A nanobody and its variants against a bacterial SH3 domain protein

The target was a bacterial variant SH3 domain protein, with this sequence: MKTWKAITSHTTAYKNPIQLSKGEIVKLGNLAPEENWKDWIWAENDNQLGGWVPVQIIENLEDGKQALILENYSAKELDITKDELVIKIKSLNGWSWVRKISNNDEGWLPDEVLEIDINI

The starting nanobody, numbered sequentially along its chain, was: QVQLVETGGGLVQPGGSLRLSCTASGFTFGNYWSNWVRQAPGKGLEWLSSISSISGSTLYADSVKGRFTISRDNAKNTLYLQMNSLQPDDTAVYFCAKALFSLAGPPEYYWGQGTQVTVSS

The predicted pose of the binder on its target:
Amino acid sequence: MKTWKAITSHTTAYKNPIQLSKGEIVKLGNLAPEENWKDWIWAENDNQLGGWVPVQIIENLEDGKQALILENYSAKELDITKDELVIKIKSLNGWSWVRKISNNDEGWLPDEVLEIDINI
Amino acid sequence: QVQLVETGGGLVQPGGSLRLSCTASGFTFGNYWSNWVRQAPGKGLEWLSSISSISGSTLYADSVKGRFTISRDNAKNTLYLQMNSLQPDDTAVYFCAKALFSLAGPPEYYWGQGTQVTVSS
Repeated sequence: MKTWKAITSHTTAYKNPIQLSKGEIVKLGNLAPEENWKDWIWAENDNQLGGWVPVQIIENLEDGKQALILENYSAKELDITKDELVIKIKSLNGWSWVRKISNNDEGWLPDEVLEIDINI
Repeated sequence: QVQLVETGGGLVQPGGSLRLSCTASGFTFGNYWSNWVRQAPGKGLEWLSSISSISGSTLYADSVKGRFTISRDNAKNTLYLQMNSLQPDDTAVYFCAKALFSLAGPPEYYWGQGTQVTVSS
């Protein structure tokens, strides 16, 4: 089991991240404009709350404007300070969903803020 | 307050070289991609190159591959663009930019004021 360490702090400015359930239909926006974020797409739920969603967890509908959500998803980012330890639960498109060892809080972090803390 | 300040522009002859600098302040390193973008007279913005603050990975537009080199010095909070083999159609205002990307919100972009590069005989 690999442990990862934050090499810098990360703090989110957004306190209401989109939450999506498997089977939900969402309205699609554009792919992210930056090349390094190319596999994220804007999606809005029925309350017009938006967020970026990995393209791997959607199935586009024929109209090209909507998609089926294939698995439960949250756009929640994790607040973390330098040197805190986490376990990576899954990784997609340059981000990892992680769990803090100290308190079990979970959320996304950019992979660039983590380095492996090898167990011996 | 975040700030980006470009320097190093000027007048150069075709085939010449320039090195641009962009000094950043108010940013936390490690979480951003830094960019060079230019705007030629009467044209829109053209993305040129990007570098990751952590990994050092680089991306280049086809129009500048092999001629331009992006680099950084994290200790000085400074981004560089080495431009070689300059031609008249490289004449433009050159901007550095940082993009803050958050999963829960729209992207935020920060721009410098730009520095003029003129390539002329």

All structures here were computed rather than measured, as was every verdict on whether a swap strengthened binding, weakened it or left it alone.

The first step swapped S to R at position 52 and P to I at position 107, and gave a better predicted binder. In CDR2, the serine had hydrogen bonded to target E112, whereas arginine lay against that glutamate and formed a salt bridge. In CDR3, isoleucine kept the proline's contact with target W52 and also reached target P33 and W37. Charge pairing, wider nonpolar contact or both may have outweighed the loss of a hydrogen bond from binder S102 to target E77. This variant became the parent.

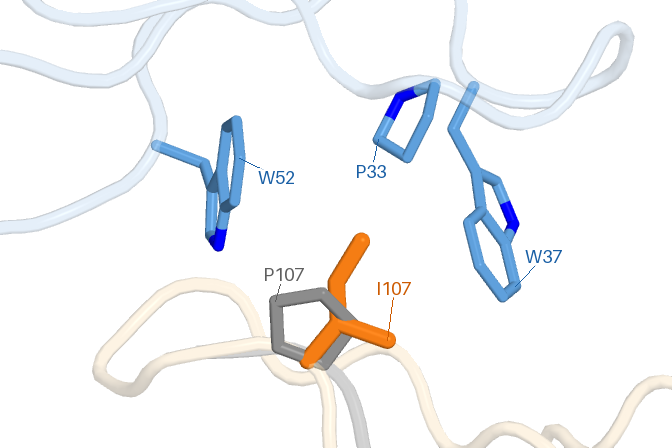
P to I at position 107, with the old side chain gray, the new one orange, and target P33, W37 and W52 blue. Each close-up shows one of several predicted models, with close polar atoms joined by dashes; the text follows the consensus of the predictions, so the two can differ.

Swapping W to I at position 33, S to G at position 102 and A to S at position 104 left predicted affinity about the same. In CDR1, isoleucine met target N36 and W37 as tryptophan had. In CDR3, G102 gave up its packing against target Y14, while S104 kept Y14 but lost target P17. Binder S55 gained contact with target E112, perhaps offsetting these losses. The parent was kept.

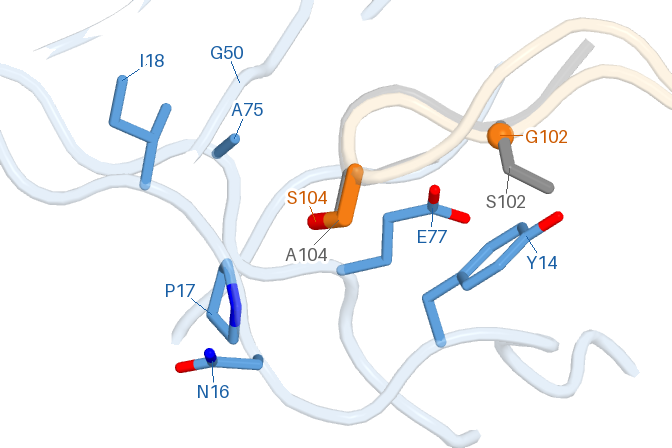
A to S at position 104 and S to G at position 102, near target Y14, P17 and E77.

With I to T at position 54 and P to L at position 106, predicted affinity decreased sharply. In the parent, I54 of CDR2 rested on target T8 and E112, and P106 of CDR3 on target Y14. The variant could not be placed reliably, so there were no new contacts to explain the loss.

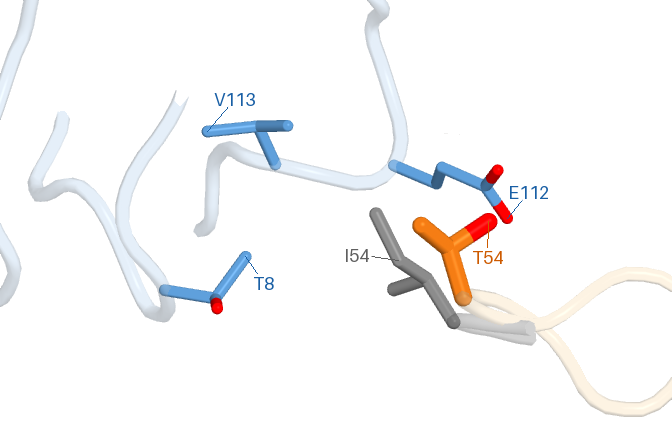
I to T at position 54, with the variant laid onto the parent's pose beside target T8, E112 and V113.

The next step combined R to K at position 52, F to L at position 101 and A to G at position 104, and was expected to preserve affinity. Lysine kept the salt bridge to target E112. In CDR3, F101 had touched target W37, W40, W52 and W95, of which leucine retained only W37, and glycine lost the alanine's packing against target Y14 and P17. New contacts, including the restored bond from binder S102 to target E77, may have compensated. These swaps were not carried forward.

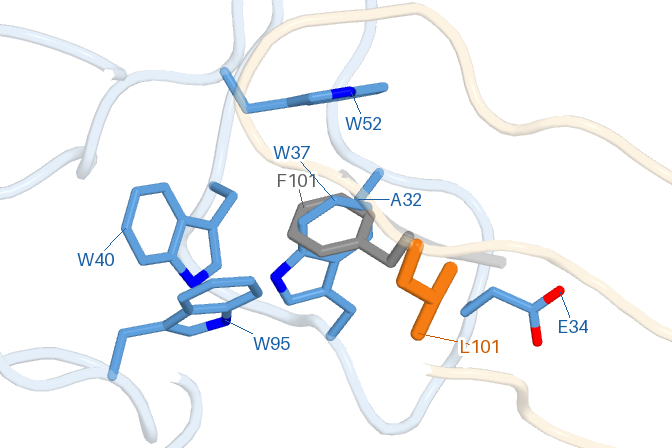
F to L at position 101, among target W37, W40, W52 and W95.

Changing I to M at position 54, S to H at position 102 and L to W at position 103 produced a far poorer predicted binder, with no dependable pose. Binder L103 had nestled among target W40, A75, E77, W95 and W108, its backbone hydrogen bonded to target W52 and E77. Tryptophan may have been too bulky for that pocket, though the other swaps could share the blame.

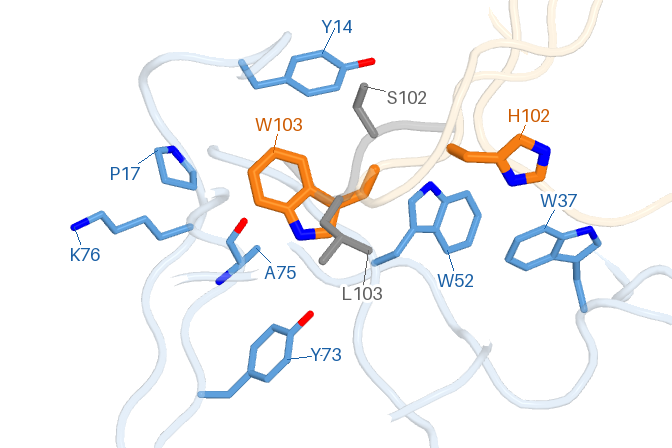
L to W at position 103 and S to H at position 102, with target Y14, W37, W52 and A75.

Predicted affinity increased with two CDR1 swaps, F to E at position 29 and N to Y at position 31. Phenylalanine had leaned on target T8, while glutamate hydrogen bonded to target S9 and T11, a reasonable match for a loop rich in hydroxyls. Tyrosine kept the asparagine's contact with target P110, extended to target W95 and E112, and hydrogen bonded to the latter. Binder S55 also met E112, and binder S102 regained its bond to target E77. Both swaps passed into the new parent.

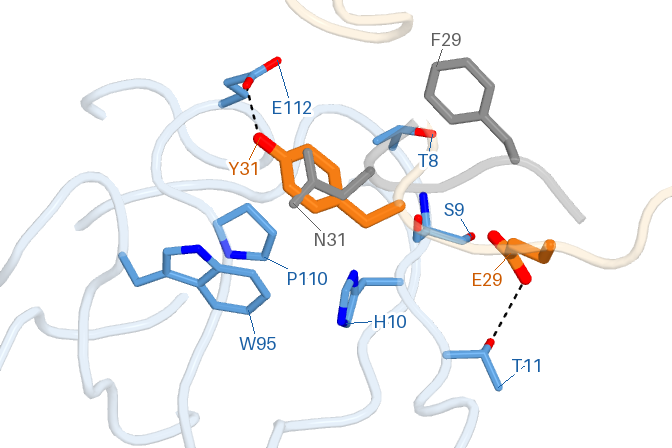
N to Y at position 31 and F to E at position 29, with target S9, T11, W95, P110 and E112.

Swapping R to F at position 52 and L to D at position 100 was expected to reduce affinity. Phenylalanine still lay against target E112 but could not pair with its charge, and binder Y31 lost its hold on the same glutamate. In CDR3, L100 had only grazed target A13, and aspartate found no stable partner. The weakened grip on E112 seemed the likelier cause.

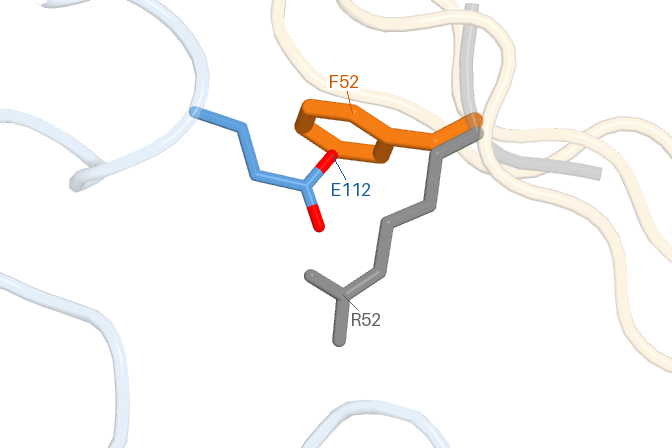
R to F at position 52, beside target E112.

A large decrease in predicted affinity followed A to G at position 104 and P to G at position 106. The glycines only brushed the target, where alanine had rested on target P17 and proline on target Y14. Binder S102 and G105 also lost their hydrogen bonds to target E77 and W52, respectively. Since G104 had been tolerated in other company, suspicion fell on removing the proline, whose ring probably helped shape CDR3.

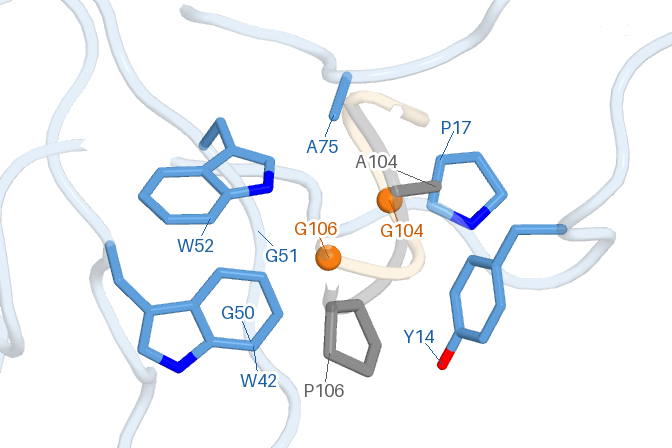
A to G at position 104 and P to G at position 106, near target Y14, P17, W42 and W52.

The variant with E to Y at position 29 and W to E at position 33 was a poorer predicted binder. Tyrosine lost the hydrogen bonds to target S9 and T11, and glutamate hardly reached target N36, which the broad tryptophan ring had covered. Either loss could have loosened CDR1.

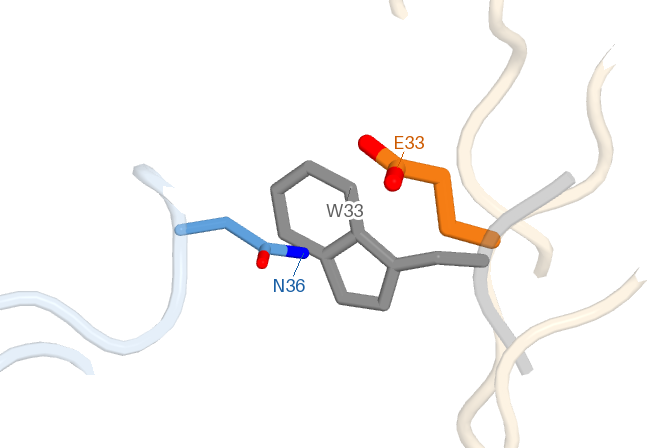
W to E at position 33, beside target N36.

Next came L to F at position 100, L to I at position 103 and P to Y at position 106, together expected to reduce affinity greatly. F100 made no lasting contact, and I103 kept all the leucine's partners. Y106 lay against target W42 in place of target Y14. That again suggested the proline mattered, although a poorer fit of the beta-branched isoleucine could not be excluded.

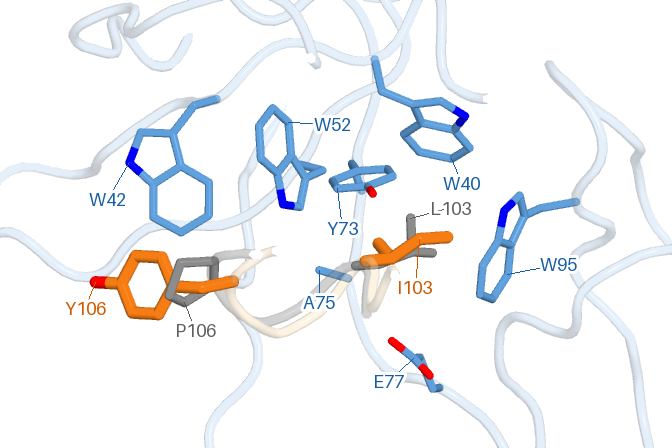
L to I at position 103 and P to Y at position 106, with target W40, W42, W52, E77 and W95.

Predicted affinity decreased on swapping I to K at position 54 and Y to S at position 109. Lysine left target T8 and hydrogen bonded to the backbone of target D111 and L114, while binder Y31 lost contact with target E112. In CDR3, the short serine did not replace the tyrosine's hydrogen bond to target E34. The new bonds apparently did not cover these losses.

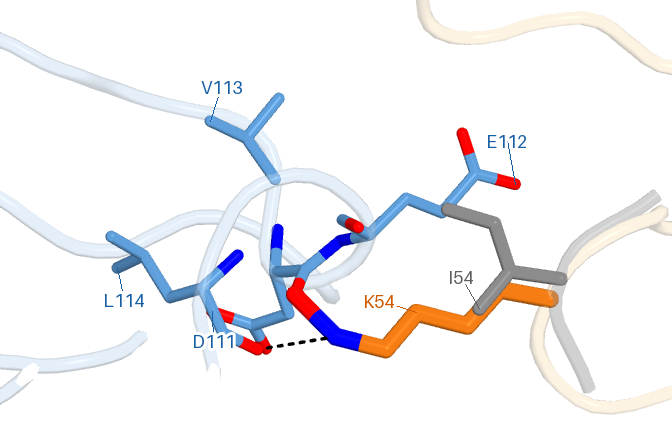
I to K at position 54, with the parent laid onto the new pose beside target D111, E112, V113 and L114.

Combining I to R at position 54, A to Y at position 104 and P to N at position 106 gave a much poorer predicted binder. No trustworthy pose emerged, so the cause remained open. The swaps had replaced nonpolar side chains lying against target T8, E112, P17 and Y14 with larger or more polar ones.

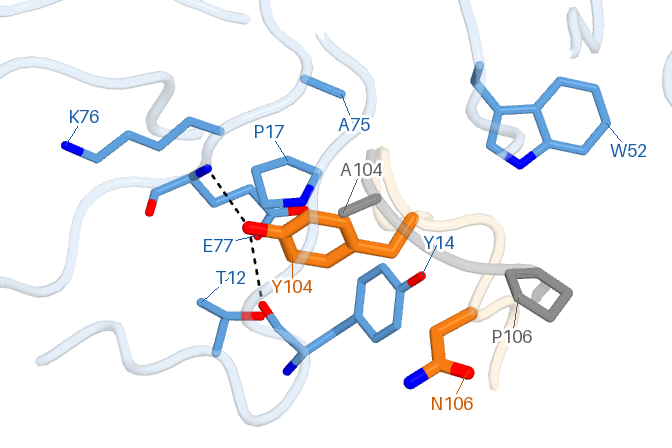
A to Y at position 104 and P to N at position 106, near target Y14, P17, W52 and E77.

Changing Y to N at position 31 and S to R at position 102 decreased predicted affinity. Asparagine kept only target P110, giving up target W95 and E112. Arginine stretched along target A13 and Y14, but lost the serine's hydrogen bond to target E77 and formed no salt bridge in its place. The result fitted a useful role for Y31 without isolating it.

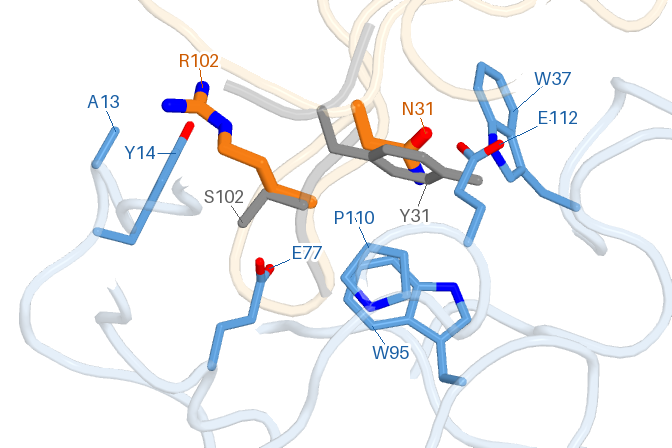
Y to N at position 31 and S to R at position 102, with target A13, Y14, E77, W95, P110 and E112.

Swapping G to P at position 30 and G to K at position 105 was expected to reduce affinity. In CDR3, lysine kept the backbone bond to target W52 and added contact with target Y14. In CDR1, proline merely skimmed target S9, but its neighbours changed partners: E29 lost its bond to target T11, and Y31 traded target W95 and its bond to E112 for target S9, H10 and V113. A distorted CDR1 was one plausible reading.

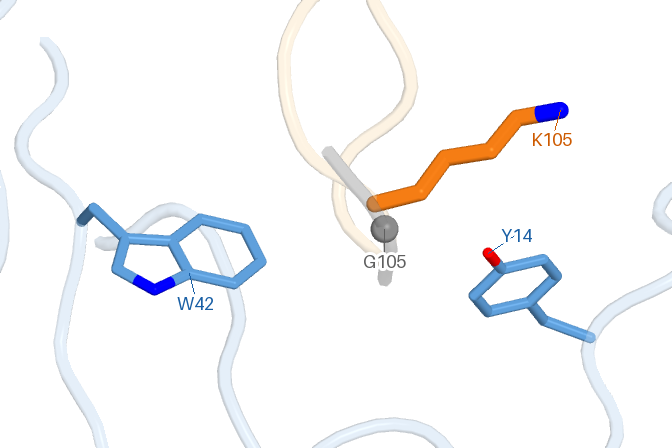
G to K at position 105, beside target Y14 and W42.

The step with E to D at position 29, S to D at position 53 and Y to W at position 109 was expected to enhance affinity. D29 stayed against target S9, with a backbone-to-backbone bond to target T11 replacing the glutamate's hydrogen bonds. Position 53 in CDR2 had no steady partner before or after. W109 kept the hydrogen bond to target E34 and also laid its larger ring against it. Binder F101 reached E34 too, and this fuller coverage may have helped, although binder S102 lost its bond to target E77. All three swaps entered the parent.

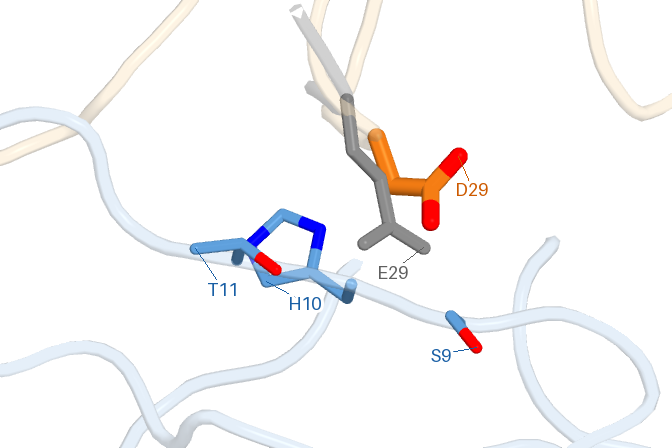
E to D at position 29, beside target S9, H10 and T11.

Predicted affinity decreased steeply with R to S at position 52, F to M at position 101 and A to G at position 104. The salt bridge to target E112 gave way to a hydrogen bond, methionine kept target W37 but lost E34 and N36, and glycine left target Y14 and P17. The whole pose shifted, and binder D29 and W33 lost contacts. An earlier step at these same positions had been neutral with lysine at 52, which suggested that the positive charge mattered, though the parent and residue 101 also differed.

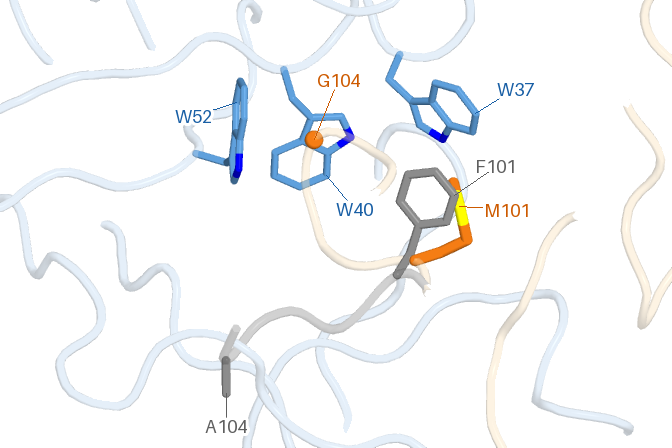
A to G at position 104 and F to M at position 101, with the parent laid onto the new pose near target W37, W40 and W52.

Swapping S to L at position 102 and P to S at position 106 yielded a far poorer predicted binder. Leucine stayed against target Y14 and gained a backbone bond to target W52, but serine lost the proline's contact with Y14. Farther away, binder D29 lost its bond to target T11, and binder Y31 let go of target E112. A looser CDR3 may have unsettled the rest of the interface.

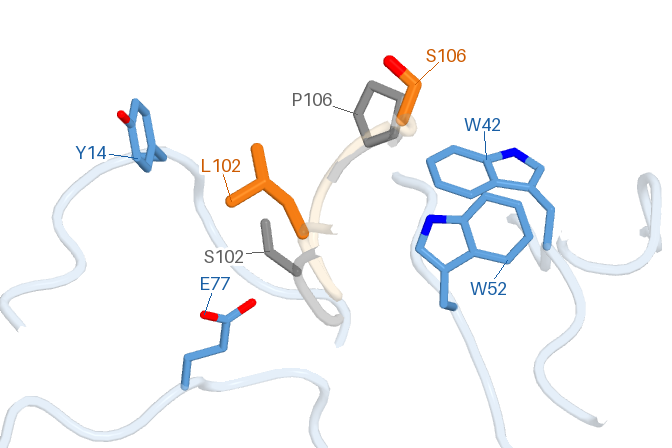
S to L at position 102 and P to S at position 106, with target Y14, W42, W52 and E77.

The best design overall differed from the start by D29, Y31, R52, D53, I107 and W109. It was a far better predicted binder than the start, with a confidently modelled interface, and its sequence was: QVQLVETGGGLVQPGGSLRLSCTASGFTDGYYWSNWVRQAPGKGLEWLSSIRDISGSTLYADSVKGRFTISRDNAKNTLYLQMNSLQPDDTAVYFCAKALFSLAGPIEWYWGQGTQVTVSS

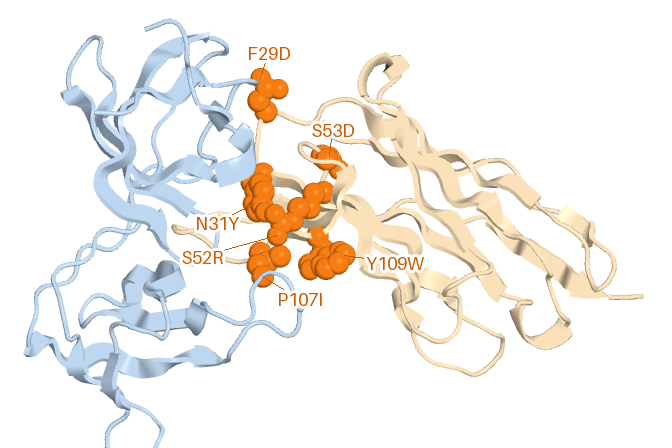
The whole final complex, with the target pale blue, the binder pale orange and the side chains that differ from the start as orange spheres.

Because swaps always came in groups, what this target wanted at each position remained an inference. The predictions favored a CDR3 that set nonpolar side chains against the target's tryptophans, with L103 in the pocket, F101 and I107 alongside, and the backbones of L103 and G105 bonded to target W52. They also favored small residues at binder positions 102 and 104, proline at 106 against target Y14, and an aromatic hydrogen bond donor at 109 facing target E34.

In the other binder loops, the predictions favored surrounding target E112 with a positive charge at 52, tyrosine at 31 and isoleucine at 54. An acidic residue at 29 suited target S9 and T11, and a sizeable nonpolar one at 33 suited target N36. They argued against bulk at 102 or 104, tryptophan at 103, losing the charge at 52 and replacing I54. Most consistently, they argued against replacing P106, since every variant without it was a far poorer predicted binder.